Biochemist: The target is the epsilon subunit of Vibrio DNA polymerase III: MNIISRAYWRYRTKGTPYQGLFTKPDPTEFVSLDCETTSLDPKVADIVTIAATRIIDNRIITSAPFEVRLSAPKTLDEDSIKIHHIRHDDLKHGISERQAIEALLQFIGNRPLVGYHIRYDKKILDRACKKHLGFPLPNALVEVSQIYNDQLLKLLPNGYFDLS

The starting minibinder is: MISEEKIRSIVDSLIDALMTGDDEKLEELLDELDKLPPEEAAVILAIVIKLMRFYRRRRRRRR

Structure prediction before any mutation:
């Protein structure tokens, strides 16, 4: 989010719990973020789970991870169930999208978000923020899938499984 | 600019230090991260987080 848009939304959210989201972040603080969703198309995807972990001063903060499961989406289809191994029963006990986004924003604050294909996750979270809260998601992004990623991604899913 | 081989080496060493509780090695690795641009260090730590999450799920399935 550019400086002008940040100033506008800081003014518009003044006096609410969300004003801090639009302030300048601490350069030593990040959040690792990962979402599971119902579709590869961000325009129609619903959020199923959100996992987040704070990174402060190059330290992983393991004592207070963020993990939530959302209740069943309207458009969960058979292909999504097969791809993500999601069953309707698994989704019955989740929280609402509004509850999840409110809790997420409280956890992440104004920190940059780091992840694989993080622009995809941001598109879906941005839509949820606008829908439930009336403002866009302002957080900066750090994409793990850059020059280093093609080889690291091959190691993460398939080549990094014998840690005995 | 940090090489892919260096990233893998740091990630593997961090995971090993975290899994074994080797605080001295962990401190050395964190000092090494402190020499990197903050965004590169955050990328490395995000990879470690994802691998630790994956490893934890495998251990639960074996039980």
């Amino acid at each position: 989010m550019n400086i002008i848009s940040r100033a506008y939304w800081r003014y518009r959210t003044k006096g609410t719990p969300y004003q801090g989201l639009f302030t300048k972040p601490d350069p030593t603080e990040f959040v690792s973020l990962d979402c599971e969703t119902t579709s590869l198309d961000p325009k129609v995807a619903d959020i199923v789970t959100i996992a987040a972990t704070r990174i402060i001063d190059n330290r992983i903060i393991t004592s207070a991870p963020f993990e939530v499961r959302l209740s069943a989406p309207k458009t969960l289809d058979e292909d999504s169930i097969k791809i993500h191994h999601i069953r309707h029963d698994d989704l019955k006990h989740g929280i609402s999208e509004r509850q999840a986004i409110e809790a997420l924003l409280q956890f992440i604050g104004n920190r940059p978000l780091v992840g694989y294909h993080i622009r995809y996750d941001k598109k879906i979270l941005d839509r949820a923020c606008k829908k439930h809260l009336g403002f866009p998601l302002p957080n900066a992004l750090v994409e793990v899938s850059q020059i280093y990623n093609d080889q690291l991604l091959k190691l993460l899913p398939n080549g990094y499984f014998d840690l005995s | 600019m940090i090489s892919e081989e260096k990233i893998r080496s740091i990630v593997d060493s961090l995971i090993d230090a975290l899994m074994t509780g080797d605080d001295e090695k962990l401190e050395e690795l964190l000092d090494e991260l402190d020499k990197l641009p903050p965004e590169e260090a955050a990328v490395i730590l995000a990879i470690v987080i994802k691998l630790m999450r994956f490893y934890r799920r495998r251990r639960r399935r074996r039980r």

Structural biologist: Every structure and outcome here comes from computed models, judged where the two proteins meet, rather than from measurement.

Biochemist: What does E4->D do in the binder's first helix?

Structural biologist: Predicted affinity holds steady. Glutamate lies against target Y148 and hydrogen-bonds to Q151, while the shorter aspartate keeps the charge but meets I147 instead. That hydrogen bond seems dispensable, and the baseline keeps E4.

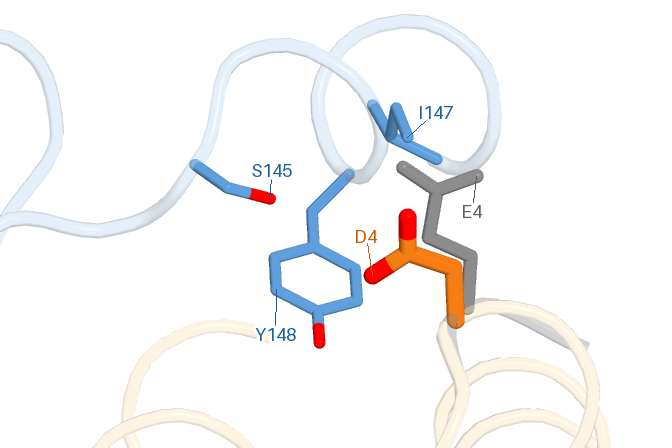
E4->D near target S145, I147 and Y148, with the old binder laid onto the new pose, the old side chain gray, the new one orange and target residues blue. These views use one predicted model apiece and draw its polar contacts as dashes; only those that persist from model to model count as bonds in the text.

Biochemist: And A42->T, in the third helix?

Structural biologist: The modelled interface deteriorates, so alanine stays. Threonine keeps the contact with target F30 and adds V114, but distant contacts with target Y148, N58 and R59 disappear. Its branched side chain may nudge the binder out of position.

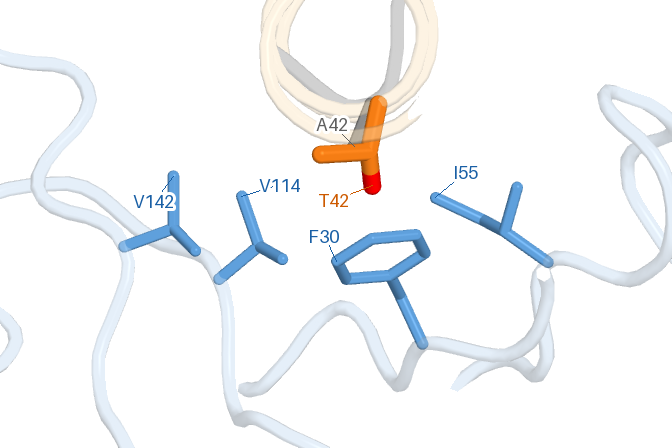
A42->T among target F30, I55, V114 and V142.

Biochemist: What about reversing a charge on that helix with E39->R?

Structural biologist: Predicted affinity rises, and this mutant becomes the baseline. Both side chains rest against target F30 and V142. Elsewhere, contacts form with target I147, T28 and R59, while some with Y148 and a hydrogen bond to N58 go. Arginine may suit the aromatic F30, but the contacts don't settle the cause.

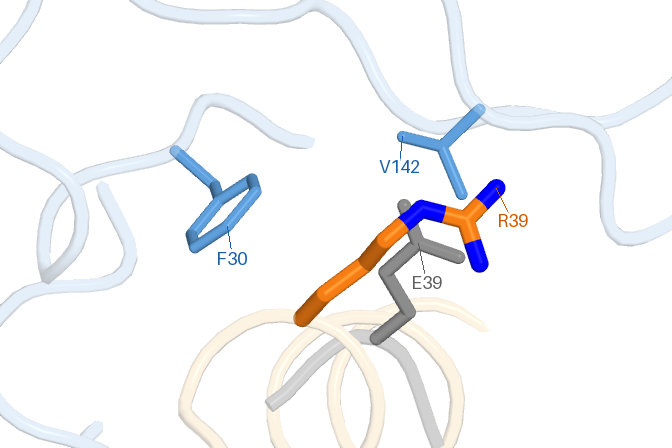
E39->R beside target F30 and V142.

Biochemist: How does A41->K fare, two residues along?

Structural biologist: The modelled interface deteriorates sharply, and the swap is dropped. Alanine sits against target N58, whereas with lysine the binder cannot be placed reliably. There is probably too little room for a long, charged side chain.

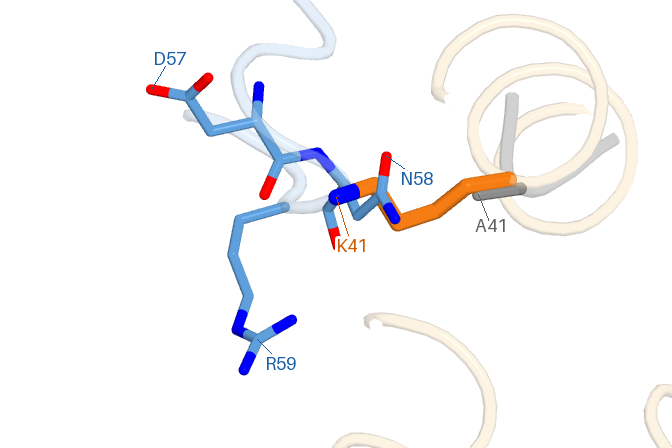
A41->K laid onto the earlier design's pose, near target D57, N58 and R59.

Biochemist: And A46->E, further into the third helix?

Structural biologist: Predicted affinity falls, so A46 remains. Alanine contacts target V114; glutamate adds G115, V144 and a hydrogen bond to S32, while binder I49 loses target T53. Burying a charge among largely nonpolar neighbours likely costs more than the new bond repays.

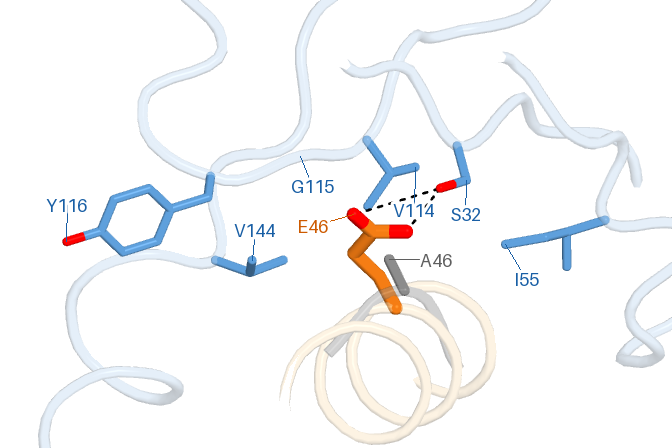
A46->E with target S32, V114, G115 and V144.

Biochemist: What happens with D34->N in the binder's second helix?

Structural biologist: The modelled interface deteriorates. Aspartate forms a salt bridge with target R59, but neutral asparagine only grazes that residue and N58. Binder L30 also loses target R59, and binder R39 loses target F30. The negative charge appears useful, and it stays.

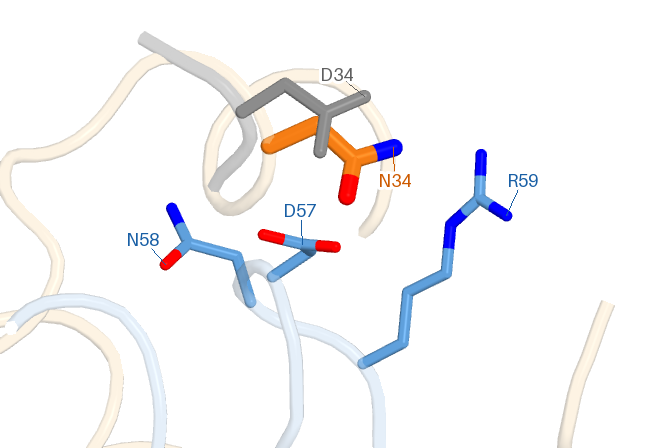
Binder D34->N near target D57, N58 and R59.

Biochemist: Back on the third helix, what does R53->N do?

Structural biologist: It leaves predicted affinity about level, and R53 is retained. Arginine only brushes target D34 and A51 in this model, and asparagine finds no consistent partner, so there seems little to lose.

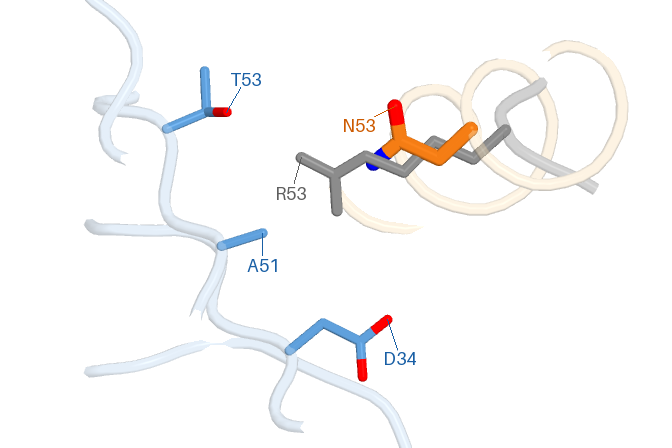
R53->N with target D34, A51 and T53.

Biochemist: And next door, F54->I?

Structural biologist: The modelled interface improves, and I54 joins R39 in the baseline. Phenylalanine leans on target F161, whereas isoleucine meets L153, which binder L51 now reaches too. The smaller hydrophobic side chain may let this stretch of helix settle more snugly.

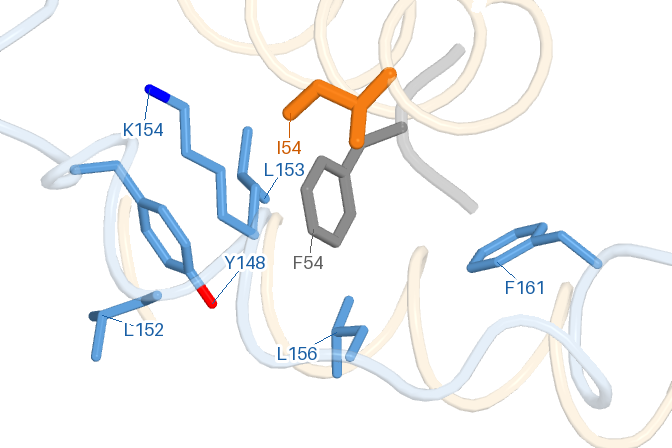
F54->I near target L153, L156 and F161.

Biochemist: What comes of D12->L in the first helix?

Structural biologist: Predicted affinity hardly moves, so D12 stays. A hydrogen bond to target Y148 gives way to nonpolar contacts with L152, L155 and L156. Meanwhile binder R8 and V11 lose target Y148, and binder I47 loses target Y116. The gains and losses plausibly cancel.

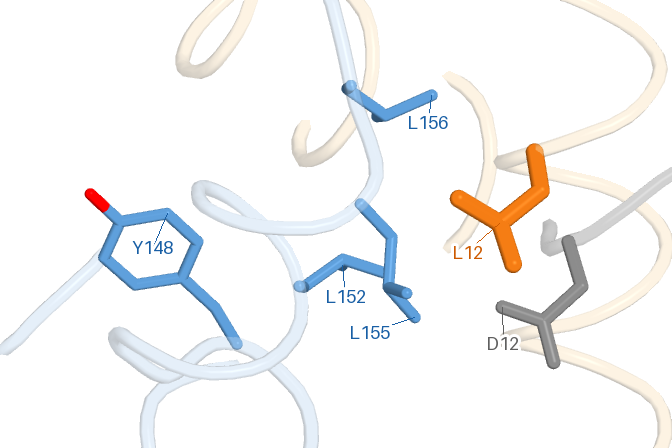
D12->L beside target Y148, L152, L155 and L156.

Biochemist: Returning to position 46, what about A46->R?

Structural biologist: Predicted affinity falls steeply, and alanine is kept. Its contact with target V114 is replaced by a complex too uncertain to interpret. Together with the glutamate mutant, this suggests a tight site that suits neither charge on a longer side chain.

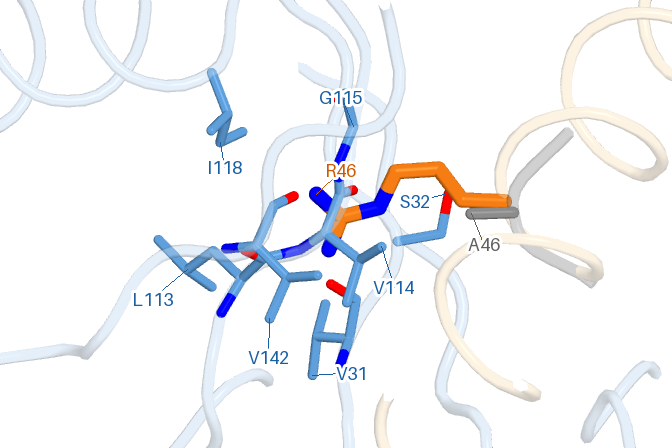
A46->R laid onto the earlier design's pose, among target S32, V114, G115 and V142.

Biochemist: How does Y55->L do, later in the third helix?

Structural biologist: The modelled interface is much the same, leaving Y55 in place. Tyrosine contacts target F161, while leucine only skims L156 and P157, and binder I47 picks up target I147. The aromatic contact doesn't look essential.

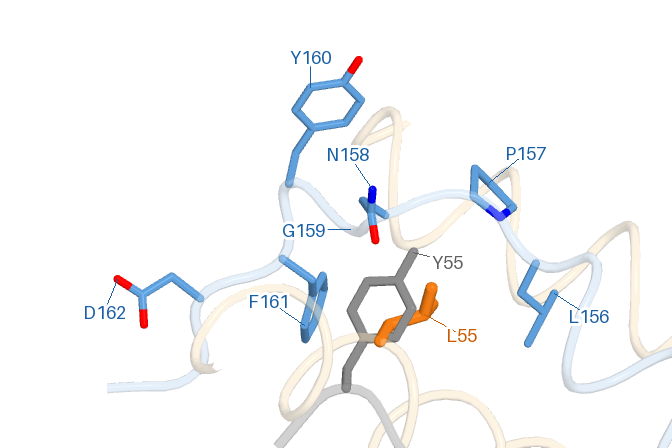
Y55->L near target L156, P157 and F161.

Biochemist: And a hydrophobic swap at position 42, A42->I?

Structural biologist: The modelled interface deteriorates severely, so A42 stays. Both residues touch target F30 and I55, but the binder shifts, and its first helix loses target I147 and rearranges around Y148. Since polar threonine also does harm, the likely problem is bulk or branching close to the backbone.

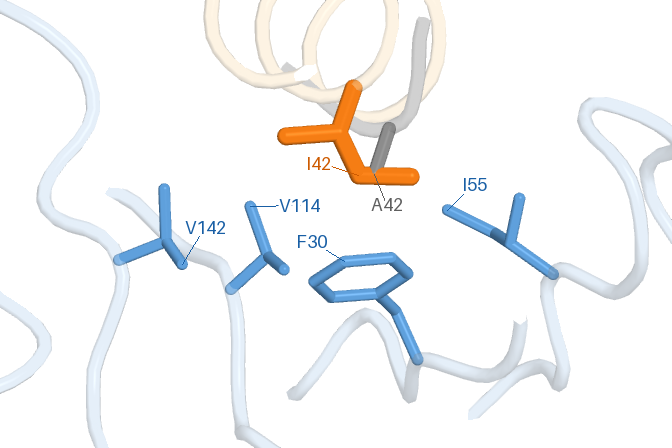
A42->I among target F30, I55, V114 and V142.

Biochemist: What does I49->F do in the middle of that helix?

Structural biologist: Predicted affinity falls, and the baseline keeps I49. Isoleucine nestles against target T53, I55 and I60; phenylalanine gives up I55 and reaches S32. Both are hydrophobic, so the flat ring presumably fits this patch less well.

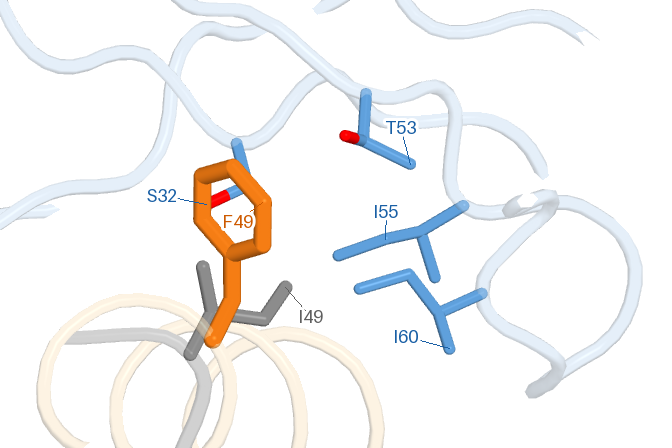
I49->F with target S32, T53, I55 and I60.

Biochemist: And R58->Y, near the binder's C-terminus?

Structural biologist: There is no real change in predicted affinity, so the swap isn't adopted. Arginine's hydrogen bond to target N58's distant counterpart, N158, is exchanged for tyrosine's contact with F161. Binder I47 and L51 lose target Y116 and L156 respectively, perhaps offsetting any benefit from the ring.

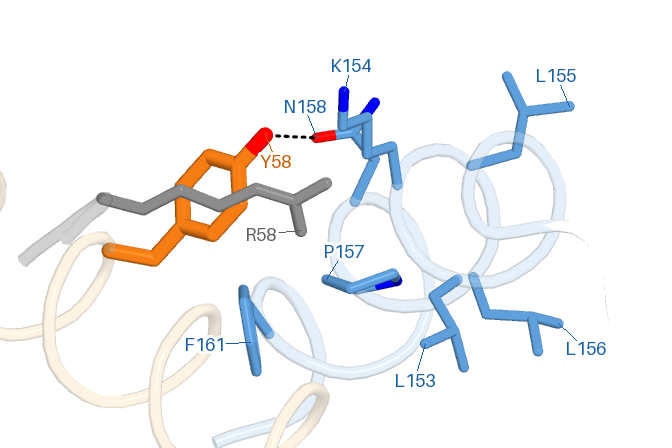
R58->Y near target L156, N158 and F161.

Biochemist: What about the binder's neighbouring R59->K?

Structural biologist: The modelled interface is essentially unchanged, and arginine remains. It makes only glancing contact with target D162, and lysine, though also positive, has no lasting partner. This position looks peripheral.

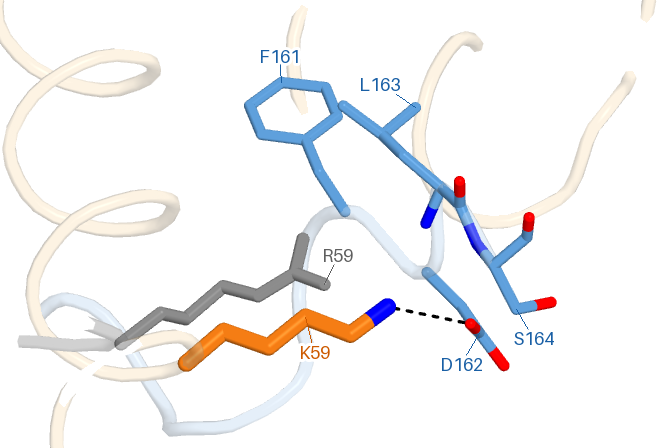
Binder R59->K near target F161, D162 and L163.

Biochemist: How does R58->N compare with the baseline?

Structural biologist: Predicted affinity is about equal, so R58 stays. The hydrogen bond to target N158 goes without a stable replacement, and binder L51 loses target L156. With arginine, tyrosine and asparagine all comparable, position 58 seems to contribute little.

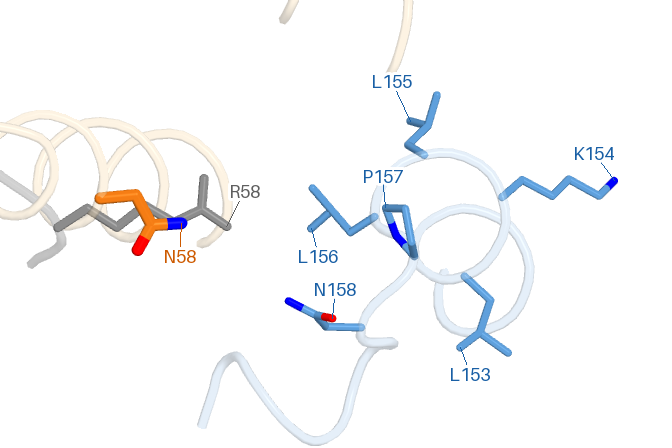
R58->N beside target L156, P157 and N158.

Biochemist: And R39->Y, near the start of the third helix?

Structural biologist: The modelled interface neither improves nor deteriorates, and R39 carries on. Tyrosine covers the same target F30 and V142, though binder A42 loses target I55. Positive charge is evidently not required; the earlier gain may reflect removing glutamate from a nonpolar patch.

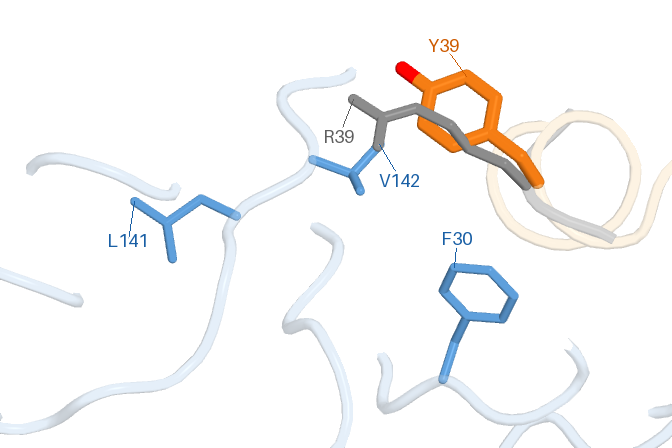
R39->Y with target F30, L141 and V142.

Biochemist: What does L30->Q do in the second helix?

Structural biologist: Predicted affinity rises, and Q30 enters the baseline. Leucine scarcely reaches target R59, whereas glutamine lies against it and hydrogen-bonds to the backbone of target N58. An amide can pair with backbone groups as leucine cannot, which probably helps anchor this loop.

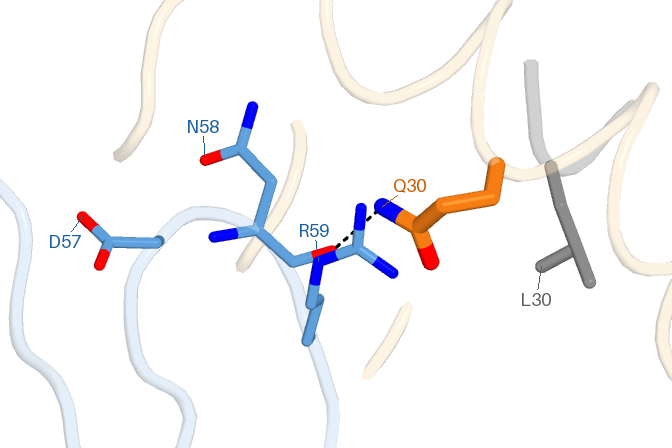
L30->Q beside target D57, N58 and R59.

Biochemist: And the charge reversal R8->D in the first helix?

Structural biologist: Predicted affinity stays roughly where it is, and R8 is kept. Arginine contacts target Y148 and L152, while aspartate meets Q151 in a shifted pose. Binder I7 moves from target I147 to Y148, which binder V11 and L51 lose. This edge seems to tolerate more than one arrangement.

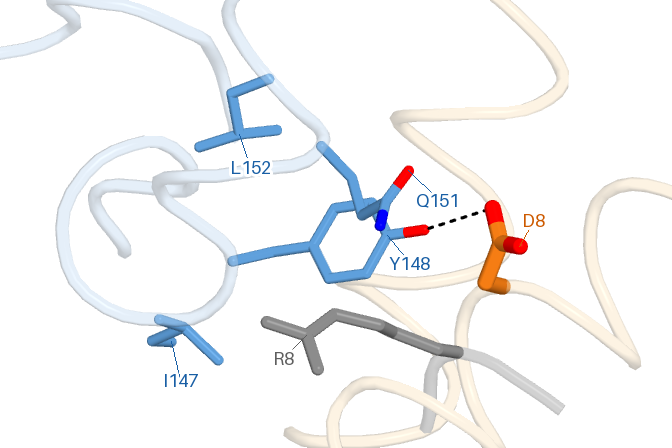
R8->D near target I147, Y148, Q151 and L152.

Biochemist: Which design comes out best overall?

Structural biologist: The one carrying L30->Q/E39->R/F54->I. Its modelled interface improves greatly over the start and is predicted with confidence. Its sequence is: MISEEKIRSIVDSLIDALMTGDDEKLEELQDELDKLPPREAAVILAIVIKLMRIYRRRRRRRR

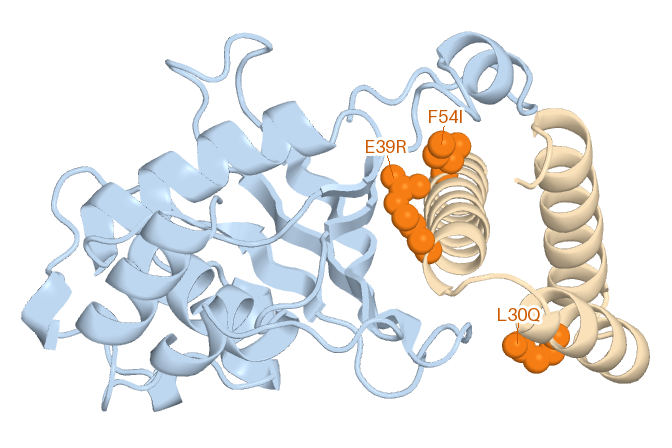
The whole final complex, with the target pale blue, the binder pale orange and the side chains of L30->Q/E39->R/F54->I as orange spheres.

Biochemist: So what does this target want from a binder?

Structural biologist: The predictions favor a closely fitting, largely nonpolar third helix across the target's strands. Binder A42 and A46 stay small against target F30 and V114, as does A41 beside target N58. Binder L45 and I49 supply aliphatic contacts with target I55 and I60. At position 39, arginine or tyrosine is preferred to glutamate. At 54, isoleucine is preferred to phenylalanine, and it rests against target L156 in the final model.

Around that core they favor polar partners: binder Q30 for the backbone of target N58, and binder D34 for target R59. The final model also has salt bridges from binder K50 and R53 to target D34, and from binder R57 to target E36, although R53 appears replaceable and the other two are untested. Binder positions 4, 8, 12, 55, 58 and 59 tolerate the swaps tried.

The predictions disfavor long, charged side chains at 41 and 46, branched ones at 42, phenylalanine at 49 and neutralizing the binder's D34.